Biochemist: The target is an SCP2 domain-containing protein from Pseudomonadota, with the sequence: MEYLFDITEKFKVSVTNGPIPVTSLKVSLKDVGFISVSGTTVTNDDIDADTTIVISRKDFESLVAGKLNAPVAFMQGKIKIKGDPGAALQWLPVFQRS

The starting nanobody is: EVQLVESGGGLVQPGGSLRLSCAASGFTFSSYFMSWVRQAPGKGLEWVATIGYDDYFKDYVDSVKGRFTISRDNAKKSLYLQMNSLRAEDTAVYYCAKLDLSKKRYDSRGQGTLVTVSS

Predicted starting complex, target first:
């Protein structure tokens, strides 16, 4: 829970500090919770979205830190994506710039 | 018919720079993620970089981060790779590749352009 709060607060700042995708996103962090975003609105509620990333906390930390190459990880099956995979991957720079 | 034509390779000294280009036709270029992959002599294919639908999403193999920049011009249907601070280990044939995220594979690639980094 504390991890989810901390990363969500950083993400809230990030969505106001640069370009963001037009699609909505839900990040489902296994055994942790959700980060849902539409436009600049960010919550930890489980809200249906145009695309969903399902990922472990460990792998998500690696993605945000730039230690896991997202297109490669997706093609290898390490990241599960519901909806358009391209749209979901376009959100990762927003997480990485904070 | 999908066509990808790479250019810009050549012989360059270590520390030098090259800019690779890829001309694309036969598909809606702006609707696809694009990649550069390379094959060194006697080696398998290595992923180098991927770019999203525009210049917003970019990712690189660790060995080229900070030295290579991938870019695209959707109006010109062109993909680019700016290669700076070249090293001998960058010697390879570089291929432009169309990435099909739904099928989790590269649909097409060009004939490649040879980059040789040698003193």
């Amino acid at each position: 829970m504390e991890y989810l709060f901390d990363i969500t607060e950083k993400f809230k700042v990030s969505v106001t500090n640069g370009p963001i995708p037009v699609t909505s996103l839900k990040v489902s962090l296994k055994d942790v919770g959700f980060i849902s975003v539409s436009g600049t609105t960010v919550t930890n509620d489980d809200i249906d979205a145009d695309t969903t990333i399902v990922i472990s906390r460990k792998d998500f930390e690696s993605l945000v830190a730039g230690k896991l190459n997202a297109p490669v990880a997706f093609m290898q099956g390490k990241i599960k994506i519901k909806g358009d995979p391209g749209a979901a991957l376009q959100w990762l720079p927003v997480f990485q710039r904070s | 018919e999908v066509q990808l034509v790479e250019s810009g390779g050549g012989l360059v000294q270590p520390g030098g720079s090259l800019r690779l280009s890829c001309a694309a036709s036969g598909f809606t270029f702006s609707s696809y993620f694009m990649s550069w992959v390379r094959q060194a002599p006697g080696k398998g294919l290595e992923w180098v970089a991927t770019i999203g639908y525009d210049d917003y999403f970019k990712d690189y193999v660790d060995s080229v981060k900070g030295r290579f920049t991938i870019s695209r011009d959707n109006a010109k249907k062109s993909l680019y790779l700016q290669m700076n601070s070249l090293r001998a280990e960058d010697t390879a044939v570089y291929y432009c590749a169309k990435l099909d995220l739904s099928k989790k594979r590269y649909d097409s690639r060009g004939q490649g352009t040879l980059v040789t980094v040698s003193s």

Structural biologist: All structures and binding changes here are computed predictions, not laboratory measurements.

Biochemist: Numbering each chain sequentially, what do the nanobody edits Y56F and D59R do?

Structural biologist: They reduce predicted binding. In the starting CDR2, Tyr56 hydrogen-bonds to the target's Arg97 and Pro19 backbone, and Asp59 to its Asn69 and Ala70 backbone. Phenylalanine lacks the hydroxyl, and arginine is longer and oppositely charged. Either could matter, but the mutant has no reliable pose to inspect.

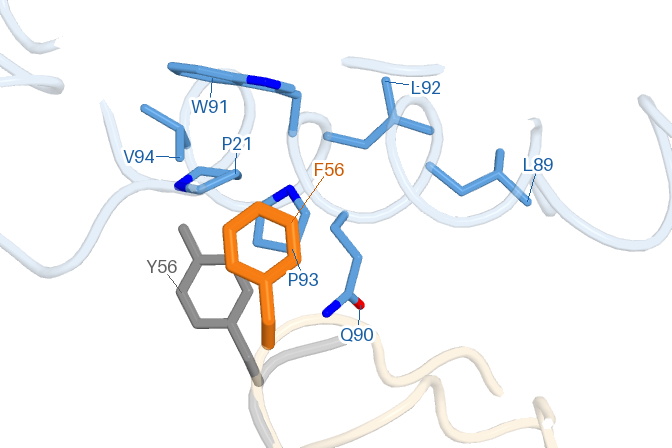
Y56F overlaid on the starting pose, with the old side chain gray, the new one orange and target residues, including Pro93 and Val94, blue. These views use one predicted model apiece and draw its polar contacts as dashes; only those that persist from model to model count as bonds in the text.

Biochemist: What about F57L with K104R?

Structural biologist: This mutant is predicted to bind worse than the start. Phe57 in CDR2 lies against the target's Pro71, Leu89 and Pro93, and Lys104 in CDR3 against its Phe74 and Met75. Leucine may cover that first nonpolar patch less fully, though the new contacts are uncertain.

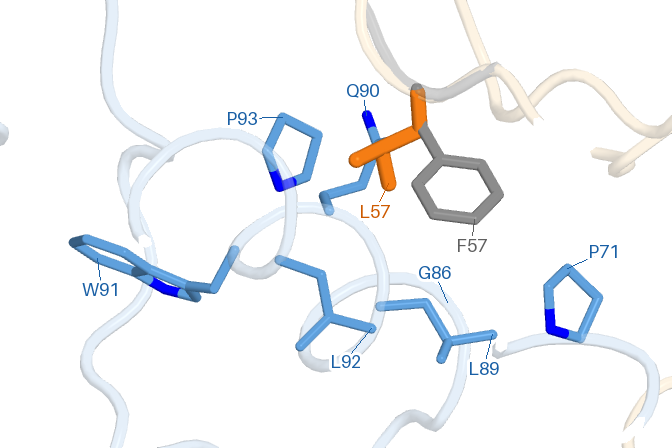
F57L overlaid on the starting pose, near target Pro71, Leu89 and Pro93.

Biochemist: And F57L with Y53D?

Structural biologist: Predicted binding is again reduced. Tyr53 in CDR2 rests against the target's Gly86 and Gln90, so this pair removes two aromatic rings from the interface. Lost packing is plausible, but the mutant cannot be placed dependably.

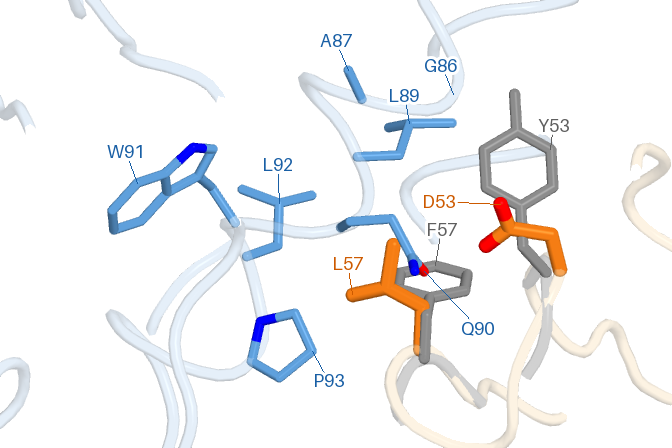
F57L and Y53D overlaid on the starting pose, near target Gly86, Leu89 and Gln90.

Biochemist: How do Y53R and D54N fare?

Structural biologist: They are predicted to destabilize the complex. A flexible, charged side chain replaces the nanobody's Tyr53 ring, while neighboring Asp54, which only grazes the target's Gln90, loses its charge. The resulting geometry is uncertain, and the two effects cannot be separated.

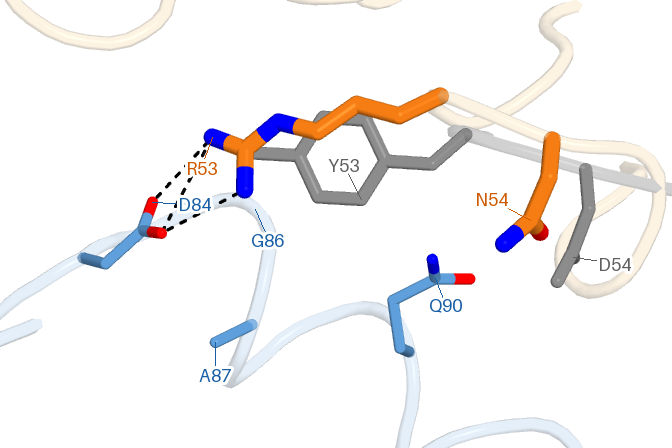
Y53R and D54N with target Asp84, Gly86 and Gln90.

Biochemist: What happens with F57L and Y106F?

Structural biologist: Predicted binding is reduced, with no trustworthy pose. Tyr106 in CDR3 hardly reaches the target's Met75 and loses only a hydroxyl. That makes F57L the likelier cause, although it is not isolated.

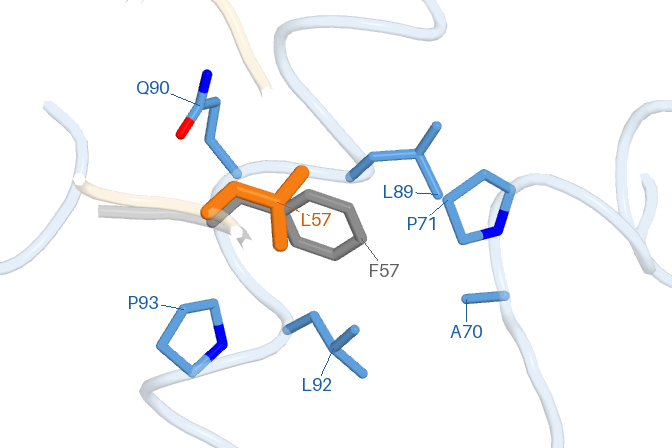
F57L with target Pro71, Leu89 and Pro93.

Biochemist: And D59K with Y106T?

Structural biologist: The pair is predicted to bind worse. Lysine cannot accept hydrogen bonds as the nanobody's Asp59 can beside the target's Asn69 and Ala70, and threonine removes a peripheral ring. Where the new side chains settle is unclear.

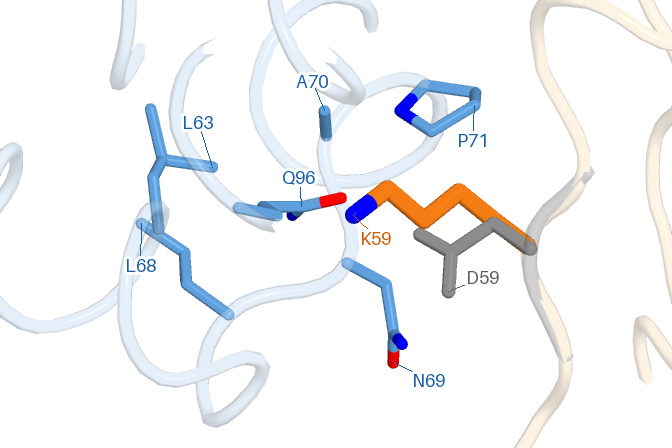
D59K overlaid on the starting pose, near target Asn69, Ala70 and Pro71.

Biochemist: What do F33K and F57P do?

Structural biologist: They reduce predicted binding, so the start remains the working design. Phe33 in CDR1 covers the target's Gly86, Leu89 and Gln90. Lysine would bring charge to that largely nonpolar contact, and proline could distort CDR2 while removing its Phe57 ring. No clear pose emerges to check either idea.

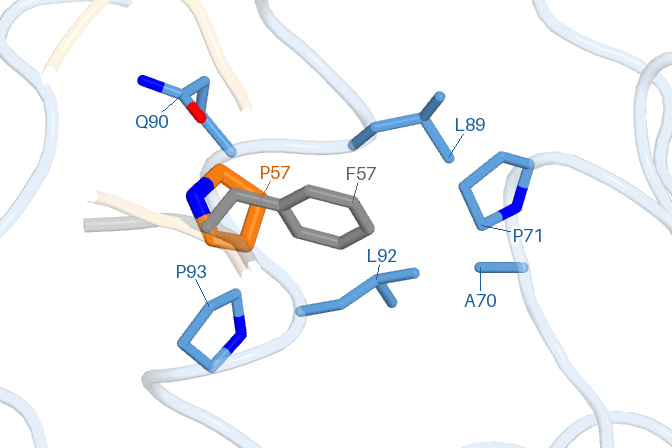
F57P overlaid on the starting pose, near target Pro71, Leu89 and Pro93.

Biochemist: How about Y56L with R105K?

Structural biologist: Predicted binding is greatly improved, and this becomes the working design. Leu56 gives up the tyrosine's hydrogen bonds and its contact with target Val94, keeps Pro19, Gln90 and Pro93, and adds Pro21. The nanobody's Asp54 and Tyr53 backbone gain hydrogen bonds to target Gln90, while its Trp47, Thr50 and Asp59 lose packing against target Val72, Pro71 and Asn69, respectively.

CDR3 position 105 only brushes target Met75 before and after. A nonpolar fit among the prolines, letting CDR2 settle against Gln90, is thus the likelier explanation, though the edits come together.

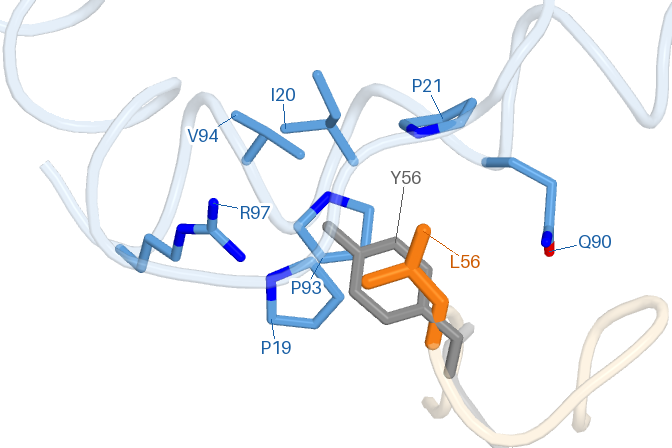
Y56L with target Pro19, Pro21, Gln90 and Pro93.

Biochemist: From there, what do D54N and L56F do?

Structural biologist: This mutant is predicted to bind worse, so neither edit is kept. Phe56 reaches target Val94 in place of Pro93, and the packing lost by the nanobody's Trp47, Thr50 and Asp59 returns. However, Asn54 scarcely meets target Gln90, and the Tyr53 backbone bond to it also goes. Losing those hydrogen bonds may outweigh the regained packing.

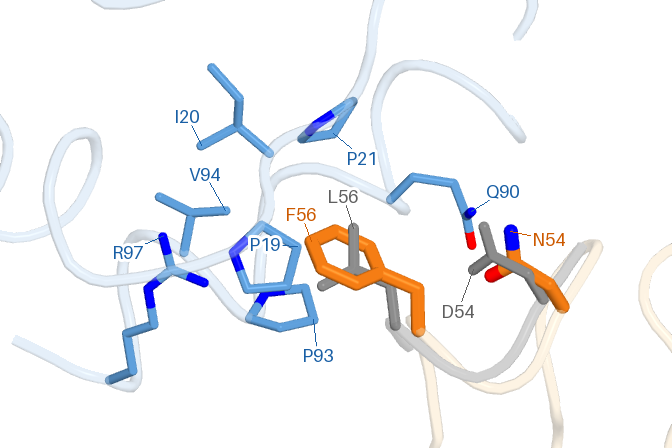
L56F and D54N with target Pro19, Pro21, Gln90 and Val94.

Biochemist: And L56F with D59I?

Structural biologist: These edits are predicted to stabilize the complex, and both enter the working design. Phe56 retains leucine's target contacts and adds Val94. Where Asp59 only skims the target, Ile59 sits against its Asn69 and Pro71. The nanobody's Phe57 also gains target Leu92, while Phe33 loses target Gln90.

Since L56F also appears in the previous mutant, its partner edit seems to matter. Keeping Asp54, placing a nonpolar side chain beside Pro71, or both could explain the difference.

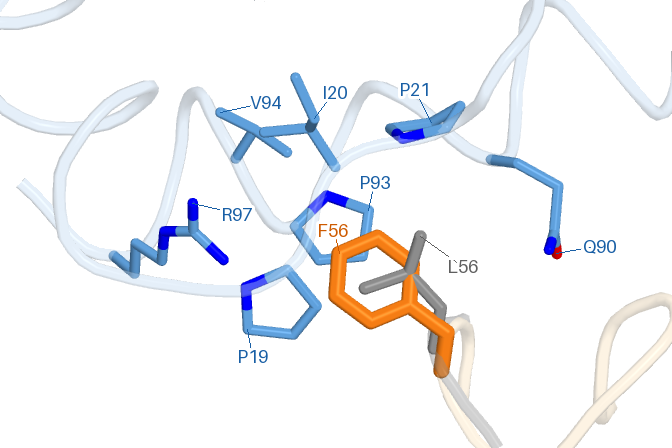
L56F with target Pro19, Pro21, Pro93 and Val94.

Biochemist: What comes of D54S with I59V?

Structural biologist: Predicted binding is sharply reduced. Val59 still meets target Asn69 and Pro71, but Ser54 makes no lasting contact. The nanobody's Tyr53 loses its hydrogen bonds to target Asp84 and Gln90, and Phe56 also parts from Gln90. New contacts from the nanobody's Thr50, Lys65 and Tyr106 do not compensate, which suggests that the network around Asp54 is important.

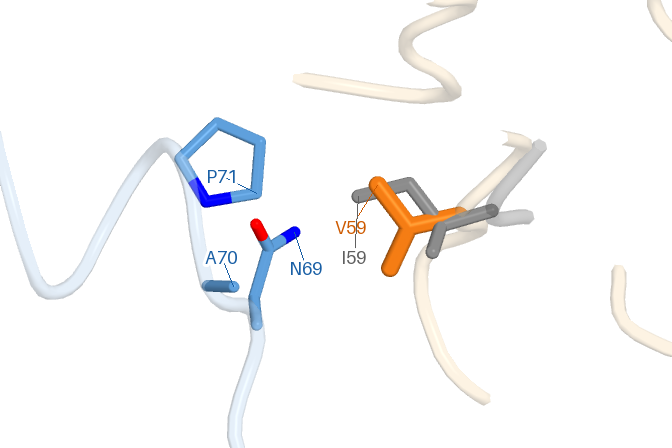
I59V with target Asn69, Ala70 and Pro71.

Biochemist: What about F57L and K104M?

Structural biologist: The mutant is predicted to bind far worse and has no dependable placement. In the working design, Phe57 spans the target's Pro71, Leu89, Gln90, Leu92 and Pro93, probably too broad a surface for leucine. Methionine also removes the Lys104 charge near target Phe74 and Met75.

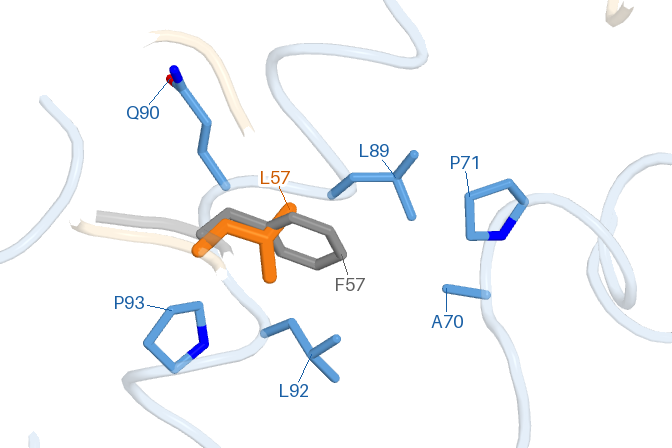
F57L with target Pro71, Leu89, Leu92 and Pro93.

Biochemist: And T50F with K105I?

Structural biologist: They reduce predicted binding. Thr50 in CDR2 just grazes target Pro71, whereas Phe50 presses against Asn69, Pro71 and Val72. Position 105 stays marginal. Yet the nanobody's Asp54 and Tyr53 backbone lose their bonds to target Gln90, and its Leu99 loses target Met75. The added bulk may shift the nanobody away from more useful contacts.

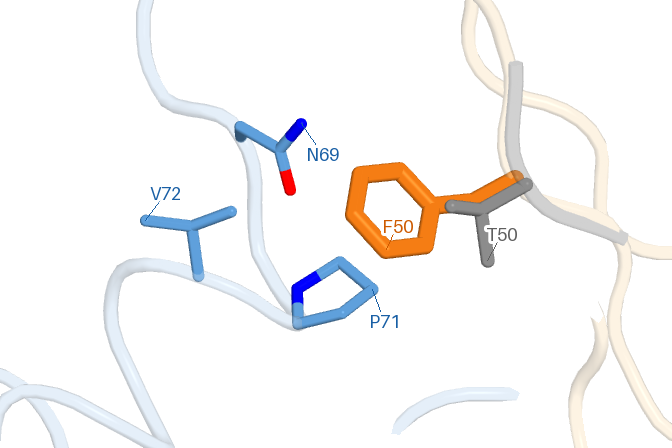
T50F with target Asn69, Pro71 and Val72.

Biochemist: How do L99V and K104Y fare?

Structural biologist: They are predicted to destabilize the complex greatly. In CDR3, Leu99 touches target Met75, and Lys104 lies along Phe74 and Met75. Valine may fall short and tyrosine may crowd the site, but the mutant's arrangement is unresolved.

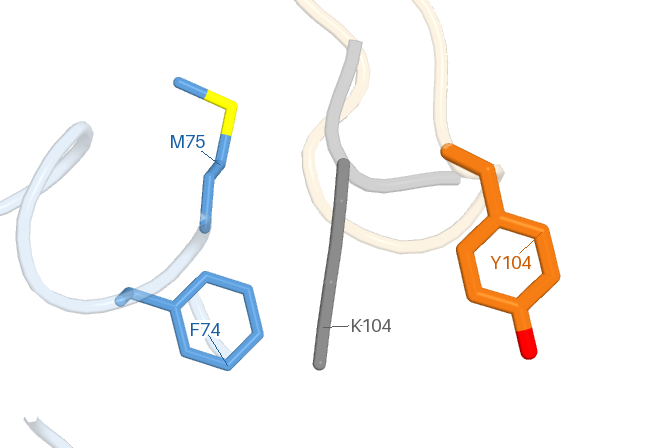
K104Y overlaid on the working design's pose, near target Phe74 and Met75.

Biochemist: What happens with F33Q and L99I?

Structural biologist: Predicted binding is much reduced, without a credible pose. Phe33 in the working design meets target Pro71, Gly86 and Leu89, a surface that polar glutamine probably suits poorly. Isoleucine branches nearer the backbone than leucine and could also alter the fit at target Met75.

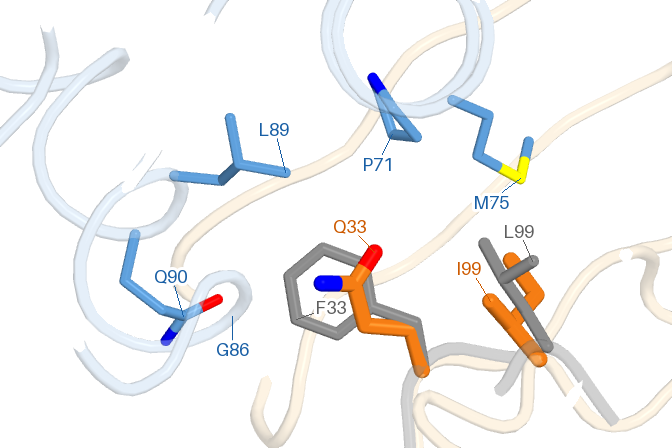
F33Q and L99I overlaid on the working design's pose, near target Pro71, Met75 and Leu89.

Biochemist: And F57V with K104Y?

Structural biologist: This pair is predicted to bind far worse. Valine offers much less surface than Phe57 to target Pro71 and Leu89, while tyrosine again adds a ring beside target Phe74. The new contacts are too uncertain to assign blame.

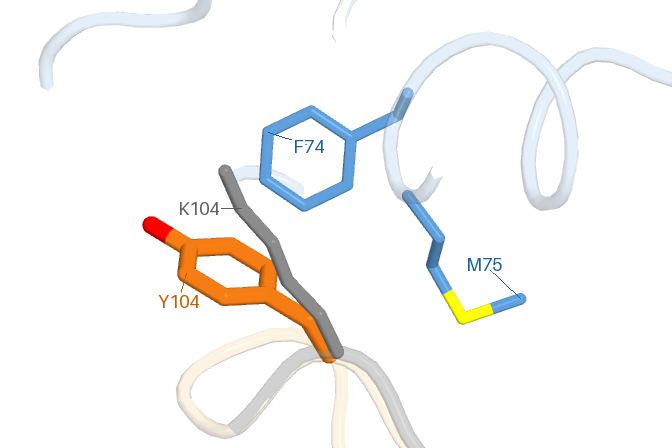
K104Y overlaid on the working design's pose, beside target Phe74 and Met75.

Biochemist: What do G52L and L101G do?

Structural biologist: They strongly reduce predicted binding. L101G removes the CDR3 side chain that nestles against target Phe74, Pro85 and Leu89. Gly52 in CDR2 lightly touches target Gln90 and may have no room for leucine. Both explanations are inferences, since the mutant is not reliably positioned.

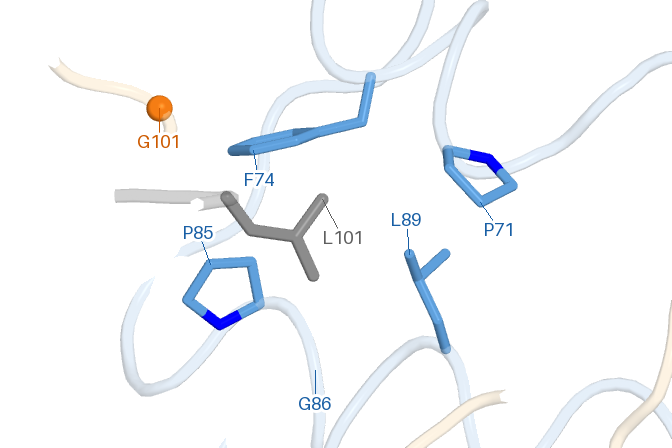
L101G overlaid on the working design's pose, near target Phe74, Pro85 and Leu89.

Biochemist: How about Y53Q with L99M?

Structural biologist: The complex is predicted to be greatly destabilized, and its geometry is unclear. The nanobody's Tyr53 lies across target Gly86 and Gln90 while hydrogen-bonding to Asp84, and glutamine probably cannot do both. The more flexible methionine may also change the contact with target Met75.

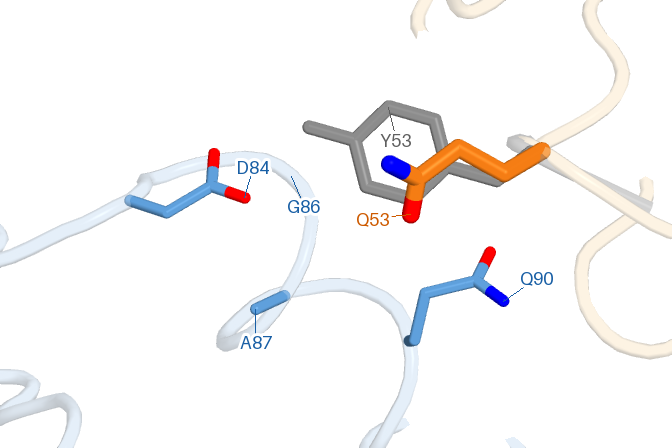
Y53Q overlaid on the working design's pose, near target Asp84, Gly86 and Gln90.

Biochemist: And F33P with G52L?

Structural biologist: Predicted binding is greatly reduced, with no convincing pose. Proline removes the Phe33 ring from target Pro71, Gly86 and Leu89 and constrains CDR1, while leucine may crowd CDR2 near target Gln90.

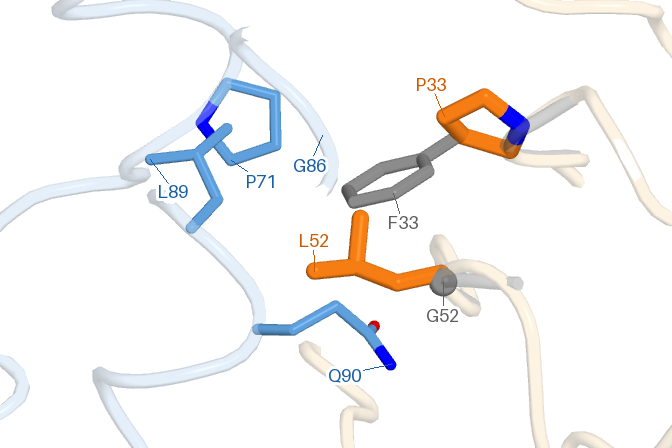
F33P and G52L overlaid on the working design's pose, near target Pro71, Gly86, Leu89 and Gln90.

Biochemist: Which design ranks best overall?

Structural biologist: The working design, which differs from the start by Y56F, D59I and R105K. It is predicted to bind far better, with a confidently modelled interface. Its sequence is: EVQLVESGGGLVQPGGSLRLSCAASGFTFSSYFMSWVRQAPGKGLEWVATIGYDDFFKIYVDSVKGRFTISRDNAKKSLYLQMNSLRAEDTAVYYCAKLDLSKKKYDSRGQGTLVTVSS

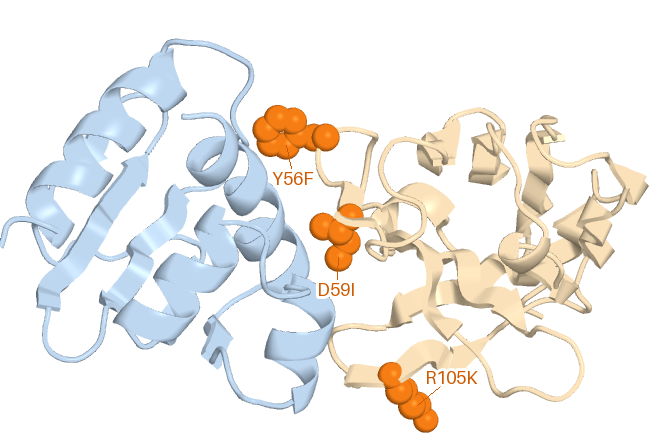
The whole final complex, with the target pale blue, the nanobody pale orange and side chains that differ from the start as orange spheres.

Biochemist: What does this target want from a binder?

Structural biologist: The predictions favor a mostly nonpolar face. Aromatic Phe33 and Phe57 cover the target around Pro71 and Leu89, leucine or phenylalanine at 56 meets its Pro19, Pro21 and Pro93, and Ile59 sits by its Asn69 and Pro71. In CDR3, Leu99, Leu101 and the long Lys104 side chain cover the target's Phe74 and Met75 patch. The favored polar anchors are the nanobody's Tyr53 and Asp54, both bonded to target Gln90, with Tyr53 also reaching Asp84.

Because the edits come in pairs, single-position rules remain inferences. Still, the predictions argue against removing the nanobody's rings at 33, 53 or 57, replacing Asp54, putting positive charge at 59, enlarging 50 or 52, or reshaping the CDR3 contacts. They favor extra packing where the hydrogen bonds to target Gln90 survive.